The starting design is a 67-residue minibinder aimed at a thioesterase from Pseudomonadota.

Target sequence: MGHMNVMYYINFFDQASCHALSACGYKWTEMGDQNMGFADVKHTVEYKGEQKVGSPIVVESCVTRRGRTSLTLKHRMTNAETGELAATMEVITIHFDLAARKPVPLREDTIELIDSLLVENPED

Starting binder: MKINKAIVNATFDGDGPGPKKSRNIDVFFEEPDPEKAIEKAKELALRVVRKRYPKVKKVEILEVEYQ

Modelled complex:
Amino acid sequence: MGHMNVMYYINFFDQASCHALSACGYKWTEMGDQNMGFADVKHTVEYKGEQKVGSPIVVESCVTRRGRTSLTLKHRMTNAETGELAATMEVITIHFDLAARKPVPLREDTIELIDSLLVENPED
Amino acid sequence: MKINKAIVNATFDGDGPGPKKSRNIDVFFEEPDPEKAIEKAKELALRVVRKRYPKVKKVEILEVEYQ
Repeated sequence: MGHMNVMYYINFFDQASCHALSACGYKWTEMGDQNMGFADVKHTVEYKGEQKVGSPIVVESCVTRRGRTSLTLKHRMTNAETGELAATMEVITIHFDLAARKPVPLREDTIELIDSLLVENPED
Repeated sequence: MKINKAIVNATFDGDGPGPKKSRNIDVFFEEPDPEKAIEKAKELALRVVRKRYPKVKKVEILEVEYQ
């Protein structure tokens, strides 16, 4: 009672994924206008500890792999009050043409931004 | 009870000649005073991120959503 359930964790992680993609140069409004998007193909979540509803939560996001059409994102959720690691999530997501329903290459003009968030050996 | 969300970017100087590195930071918290919410978002982000990345130079508030 009073603890965050799975829906809290997933909601925070989903928001973090959107914001991480924006930091990589893929802003939500621009993708929608261009009928482009990202399609998540795999989520791996590890729940490390219970957190009380209302706790201050920090989610840190980076890129762990850049493919031709794909990104792997890593999210680390921490309770900012206690310092406890609450959960981690790895996301494999595909750059996608929504009209053609096909994967497409990551844009060349976003590679530098993507690589600025790239971490080769992320810690848990 | 009010829930606020801030989107923050933390940037680092690299140790070598490469480009700057960054991390996307999301902060989810409660702060009823709108003026204090911005300061709290930065404080919470720095508290967590500096333990992880001692070289963090700058935490920049990109957006605060007040509810």

The binder's second strand pairs with a target strand through backbone hydrogen bonds to Ile57, Val59 and Ser61. Its side chains reach the target helix carrying Phe12, Gln15, Ala16 and His19, while the binder's helix rests near target Val58, Glu60 and Ala80. All structures and outcomes here come from computation, not experiment.

## Mutant 1

Problem: Binder Ile7 and Asp26 touch target His19, and binder Arg52 forms a salt bridge with target Glu60. What do I7A, D26N and R52E do?

Solution: The mutant ranks worse than the start. Ala7 and Asn26 keep their predecessors' contacts, but Glu52 leaves the interface, plausibly repelled by Glu60.

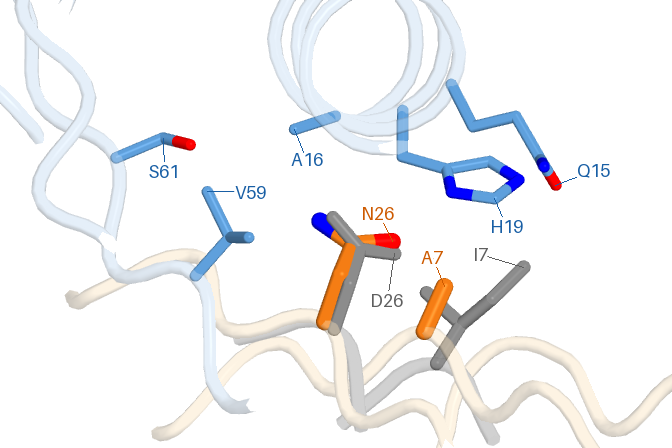
D26N and I7A near target Gln15, Ala16 and His19, with old side chains gray, new ones orange and target residues blue. Dashes in these pictures mark polar contacts in a single prediction; the text counts only contacts that most of the models share.

## Mutant 2

Problem: Binder Lys21 hydrogen-bonds to the target backbone at Asp115 and Leu118, Arg23 grazes the surface, and Tyr53 bonds to target Glu60. How do K21L, R23L and Y53K fare?

Solution: The ranking hardly moves, and the start stays. Positions 21 and 53 lose contact, perhaps offset by Leu23 settling against target Ala20, Cys62 and Leu117.

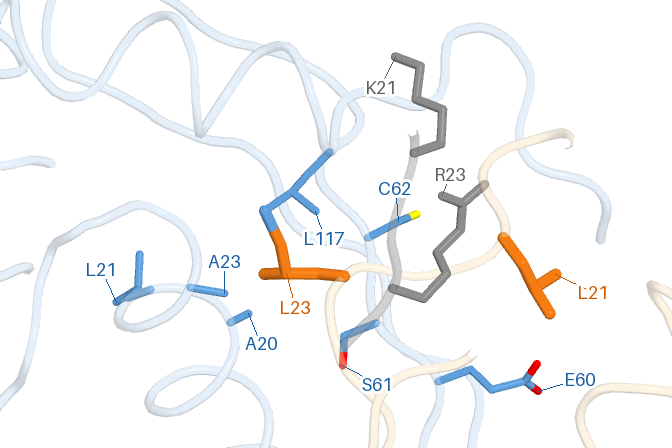
R23L and K21L with target Ala20, Cys62 and Leu117.

## Mutant 3

Problem: Binder Asp26 hydrogen-bonds to target His19, and binder Phe28 nestles among target Phe12, Gln15, Ile57 and Val59. What follows from D26Y and F28M?

Solution: The calculation disfavors the pair. Tyr26 touches more surface but loses the His19 bond, while Met28 packs only against Phe12, probably filling the site less well.

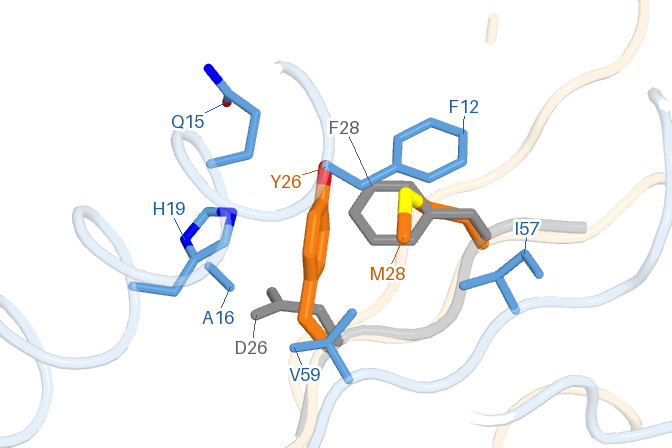
D26Y and F28M with target Phe12, His19 and Val59.

## Mutant 4

Problem: Binder Asp26 lies against target Ala16 and His19, and binder Val48 against target Val58 and Ala80. What about D26R with V48A?

Solution: Binding is predicted to be greatly impaired. Arg26 lacks the His19 bond, and Ala48 no longer reaches Ala80. Either a poorly fitting long chain or thinner hydrophobic packing could be responsible.

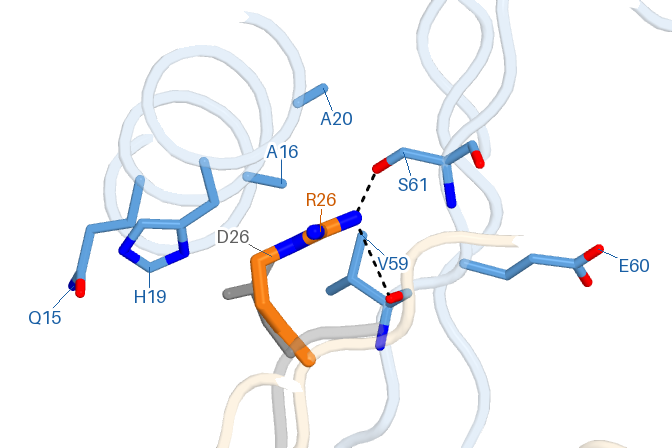
D26R beside target Ala16, His19 and Val59.

## Mutant 5

Problem: K21L and R23H alter binder side chains near target Ser116, and F28T replaces the ring beside target Phe12. How does this rank?

Solution: Far worse. Leu21 loses contact, His23 bonds to target Glu60, and Thr28 packs against Phe12 alone. Since mutant 2 tolerated K21L, the missing ring is the likelier cause.

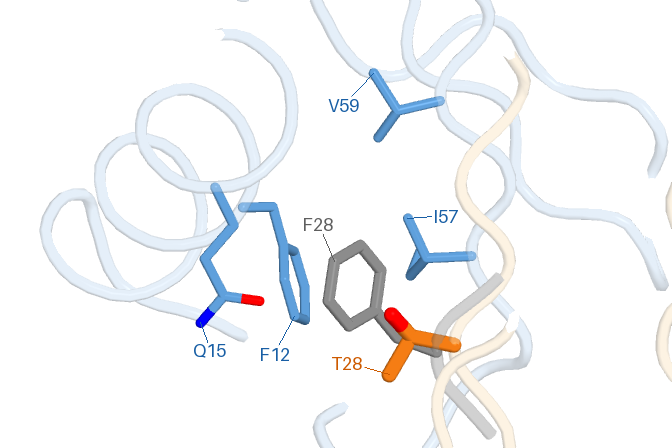
F28T among target Phe12, Gln15, Ile57 and Val59.

## Mutant 6

Problem: Binder Arg23 only brushes the target, whereas Phe28 occupies a mostly hydrophobic site. What happens with R23K and F28R?

Solution: This mutant is far inferior by the score. Lys23 stays peripheral, while Arg28 touches target Tyr8 and Phe12 but gives up packing on Ile57 and Val59. A charged chain probably suits that greasy surface poorly.

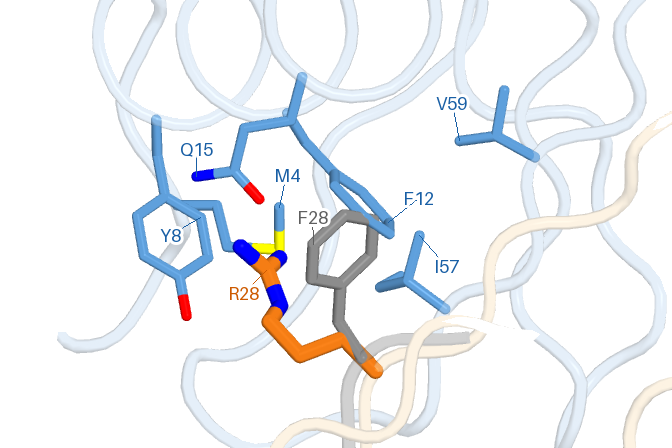
F28R with target Tyr8, Phe12, Ile57 and Val59.

## Mutant 7

Problem: Binder Ile7 touches target His19, Ser22 makes a backbone bond to target Ser116, and Ile25 skims target Val58. What do I7V, S22P and I25A bring?

Solution: The calculation favors this mutant, making it the current lead. Val7 keeps His19, and Ala25 remains marginal. Pro22, lacking an amide hydrogen, loses the backbone bond but rests on target Leu117. That nonpolar contact may help, though no replacement is tested alone.

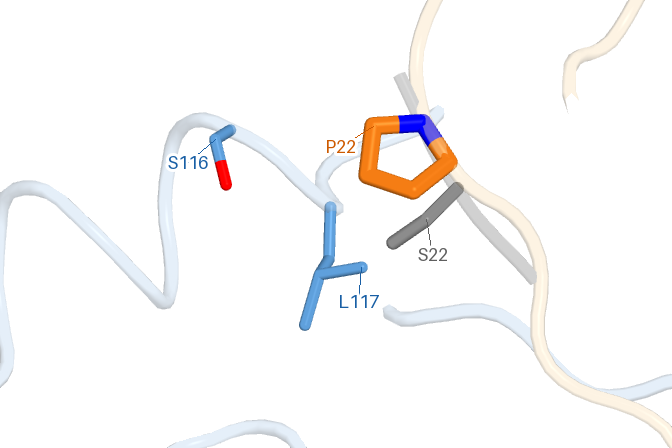
S22P beside target Ser116 and Leu117.

## Mutant 8

Problem: Binder Pro22 now touches target Leu117, and Asp26 still bonds to target His19. How do P22V and D26T compare?

Solution: They are predicted to improve binding, and both join the current lead. Val22 restores the backbone bond to target Ser116 while keeping Leu117. Thr26 retains its packing without the His19 bond, so that bond appears dispensable. Both are beta-branched residues, which generally suit strands.

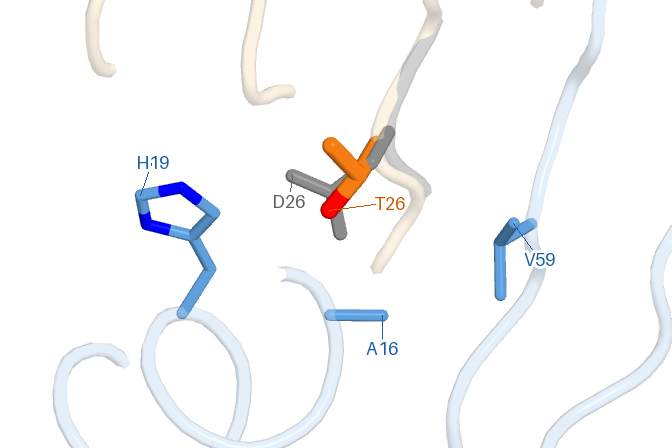
D26T with target Ala16, His19 and Val59.

## Mutant 9

Problem: Binder Lys21 bonds to the target backbone, Thr26 touches target Ala16 and His19, and Val27 meets target Val58. What comes of K21Y, T26A and V27I?

Solution: The result ranks worse than the current lead. Ile27 keeps Val58, but Tyr21 loses the backbone bonds and Ala26 falls short of His19, suggesting alanine is too small here.

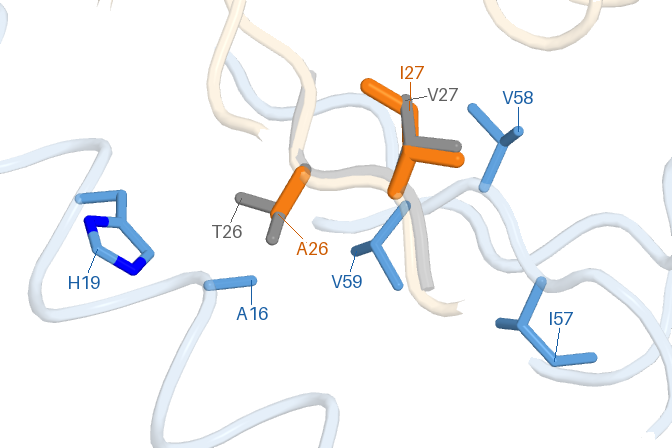
T26A and V27I near target Ala16, His19 and Val58.

## Mutant 10

Problem: Binder Lys5 hydrogen-bonds to target Gln15 and His19, while binder Ile61 and Glu65 make no lasting contact. What do K5V, I61V and E65Y do?

Solution: This is expected to be a stronger binder and becomes the current lead. Val5 withdraws, and Tyr65 takes over both hydrogen bonds while packing against His19. Val61 stays clear, and binder Gln67 gains a bond to target Asn11. A rigid ring may serve this site better than flexible lysine.

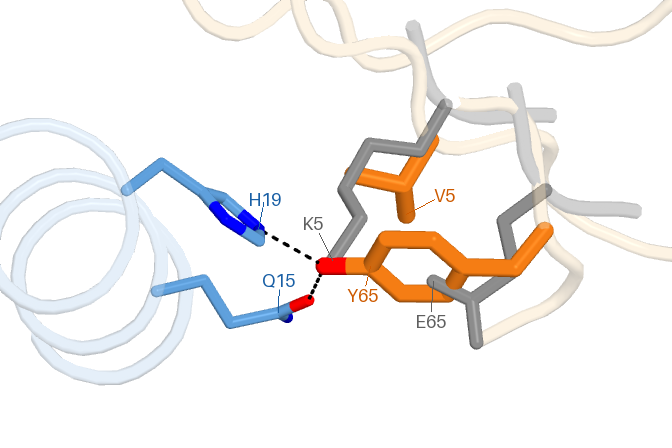
K5V and E65Y with target Gln15 and His19.

## Mutant 11

Problem: Binder Lys40 and Ala41 sit in the helix, off the interface. Do K40L and A41G matter?

Solution: The calculation sees little difference, so neither is kept. The new residues also miss the target, which probably explains the tie.

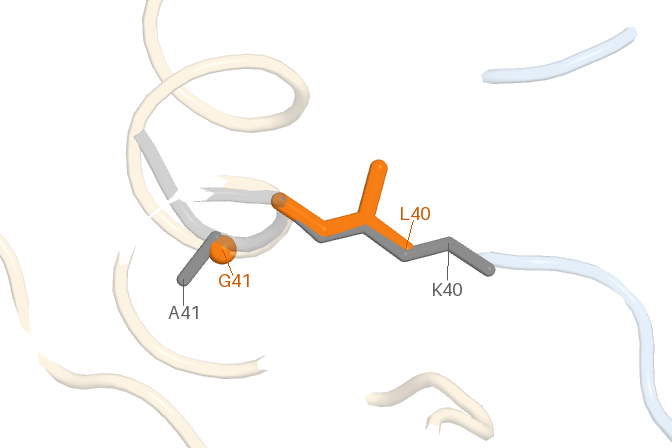
K40L and A41G, with no target residue close enough to draw.

## Mutant 12

Problem: Binder Val7 touches target His19, Val49 touches target Glu60, and Gln67 bonds to target Asn11. How do V7Y, V49R and Q67H fare?

Solution: They are inferior by the score. Tyr7 keeps His19 and Arg49 gains a salt bridge to Glu60, but His67 loses Asn11. Binder Val22 also lets go of target Ser116 and Leu117, hinting that the binder has shifted.

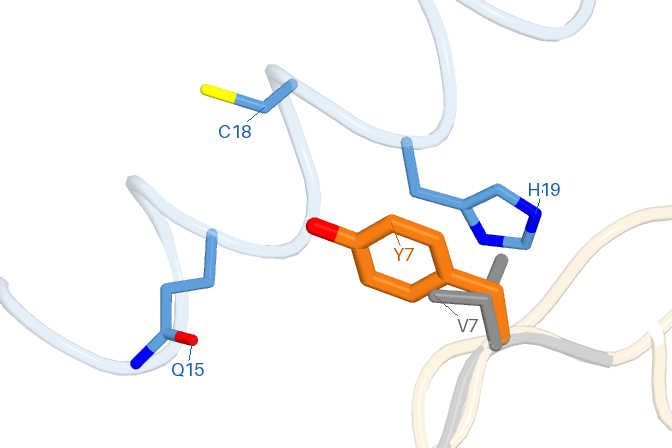
V7Y near target Gln15, Cys18 and His19.

## Mutant 13

Problem: Binder Lys21 bonds to target Asp115's backbone, and Asn24 touches target Ala23 while pairing with Ser61. What about K21Q and N24I?

Solution: A weaker binder is expected. Ile24 preserves both contacts, while Gln21 loses its bond. Mutant 2 tolerated a similar loss, so the contacts leave this result partly unexplained.

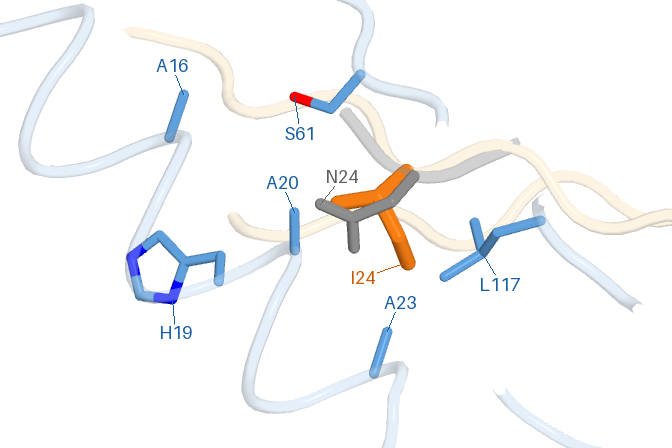
N24I with target Ala20, Ala23 and Ser61.

## Mutant 14

Problem: Binder Val7 meets target His19, Arg23 now bonds to target Ser116's backbone, and Val27 meets target Val58. What do V7T, R23L and V27I change?

Solution: The ranking is about level, and the current lead stands. Thr7 and Ile27 keep their partners, as similar shapes might, while Leu23 trades the bond for packing on target Glu60.

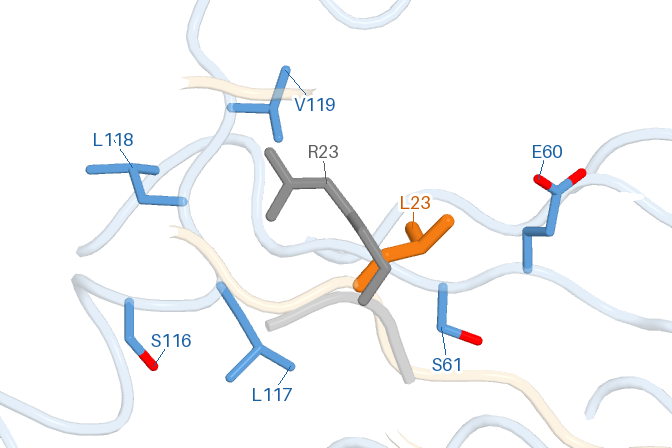
R23L near target Glu60, Ser116 and Leu117.

## Mutant 15

Problem: Binder Lys21 bonds to target Asp115, Thr26 lies on target Ala16 and His19, and Leu44 covers target Pro56 and Ala80. What follows from K21Q, T26K and L44A?

Solution: The trio is disfavored by the calculation. Lys26 adds a bond to target Ser61, but Gln21 and Ala44 barely reach their partners, and binder Phe28 loses packing on target Ile57. The lost hydrophobic contact may outweigh the new bond.

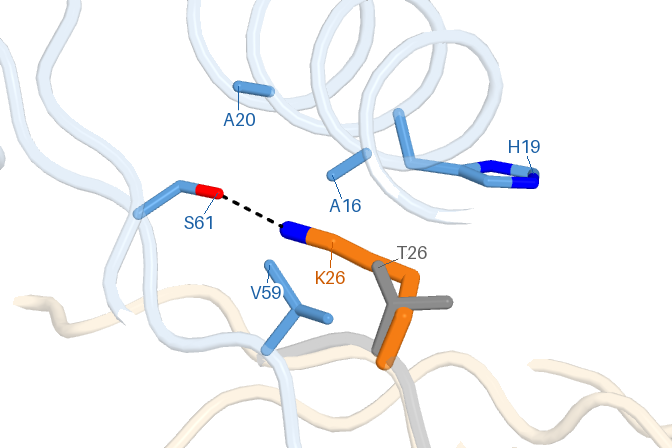
T26K with target Ala16, His19 and Ser61.

## Mutant 16

Problem: Binder Phe29 touches target Pro56, Arg47 bonds to target Ala80's backbone, and Tyr53 grazes target Glu60. How do F29I, R47Q and Y53H rank?

Solution: They rank worse. Ile29 and Gln47 keep their contacts, while His53 has none. Binder Leu44 loses Pro56, so looser packing there may contribute.

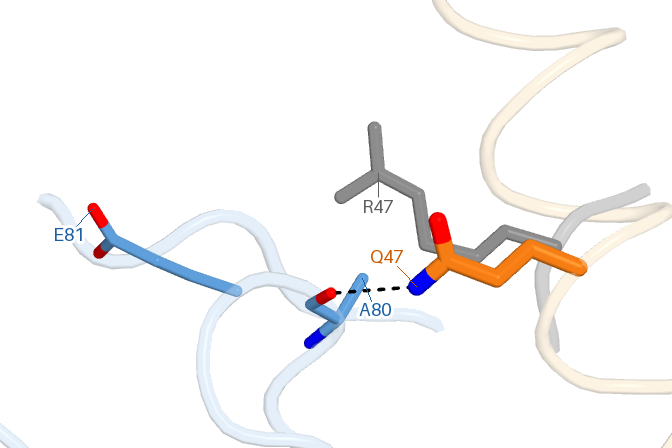
R47Q beside target Ala80 and Glu81.

## Mutant 17

Problem: Binder Asn9 skims target Ala23, Val22 bonds to target Ser116, and Val48 contacts target Val58, Glu60, Thr78 and Ala80. What do N9F, V22I and V48Q do?

Solution: They are predicted to impair binding. Phe9 makes no contact, and Ile22 loses the backbone bond. Gln48 bonds to Glu60 but leaves Ala80, as Ala48 did, suggesting valine fits this patch better.

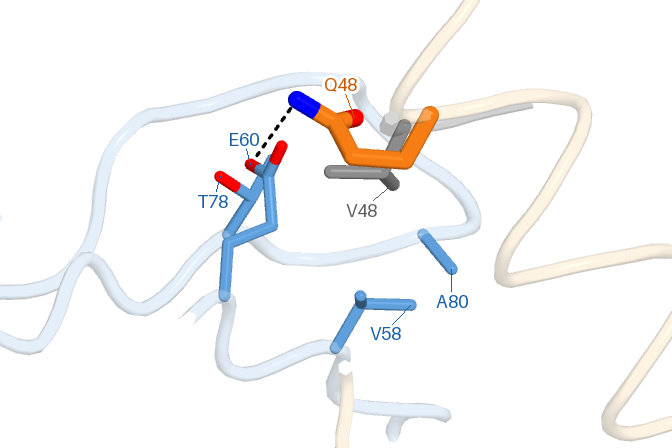
V48Q among target Val58, Glu60, Thr78 and Ala80.

## What this target wants

Mutant 10 is the best design, ranking far better than the start. It carries K5V, I7V, S22V, I25A, D26T, I61V and E65Y.

Final binder: MKINVAVVNATFDGDGPGPKKVRNATVFFEEPDPEKAIEKAKELALRVVRKRYPKVKKVEVLEVYYQ

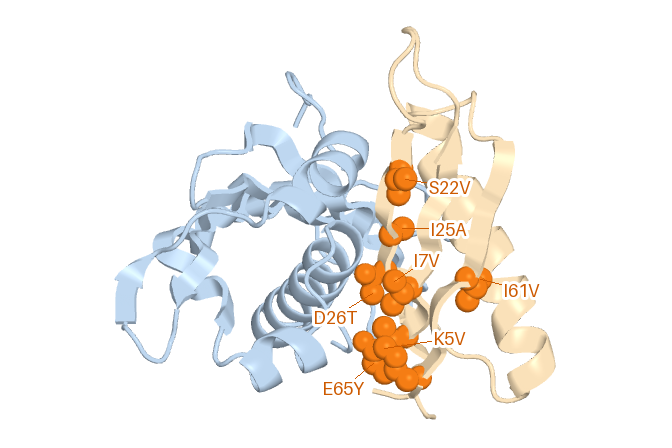
The final complex, with the target pale blue, the binder pale orange and side chains that differ from the start as orange spheres.

The predictions favor an unbroken strand pairing, from binder positions 24, 26 and 28 to target Ser61, Val59 and Ile57. Along that strand, they favor phenylalanine at 28 against target Phe12, compact threonine at 26 against target Ala16 and His19, and valine at 22, bonding to target Ser116 and covering Leu117.

On either side, they favor tyrosine at binder position 65, paired with valine at 5, to engage target Gln15 and His19, and hydrophobic Leu44 and Val48 on the binder helix over target Pro56, Val58 and Ala80. Binder positions 23 and 27 appear more forgiving.

Replacements always came in groups, so individual effects remain inferences. The clearest thing to avoid is losing the ring at binder position 28. The calculations also lean against long side chains or alanine at 26, smaller or polar residues at 48, shrinking Leu44, and placing an acid at 52 near target Glu60.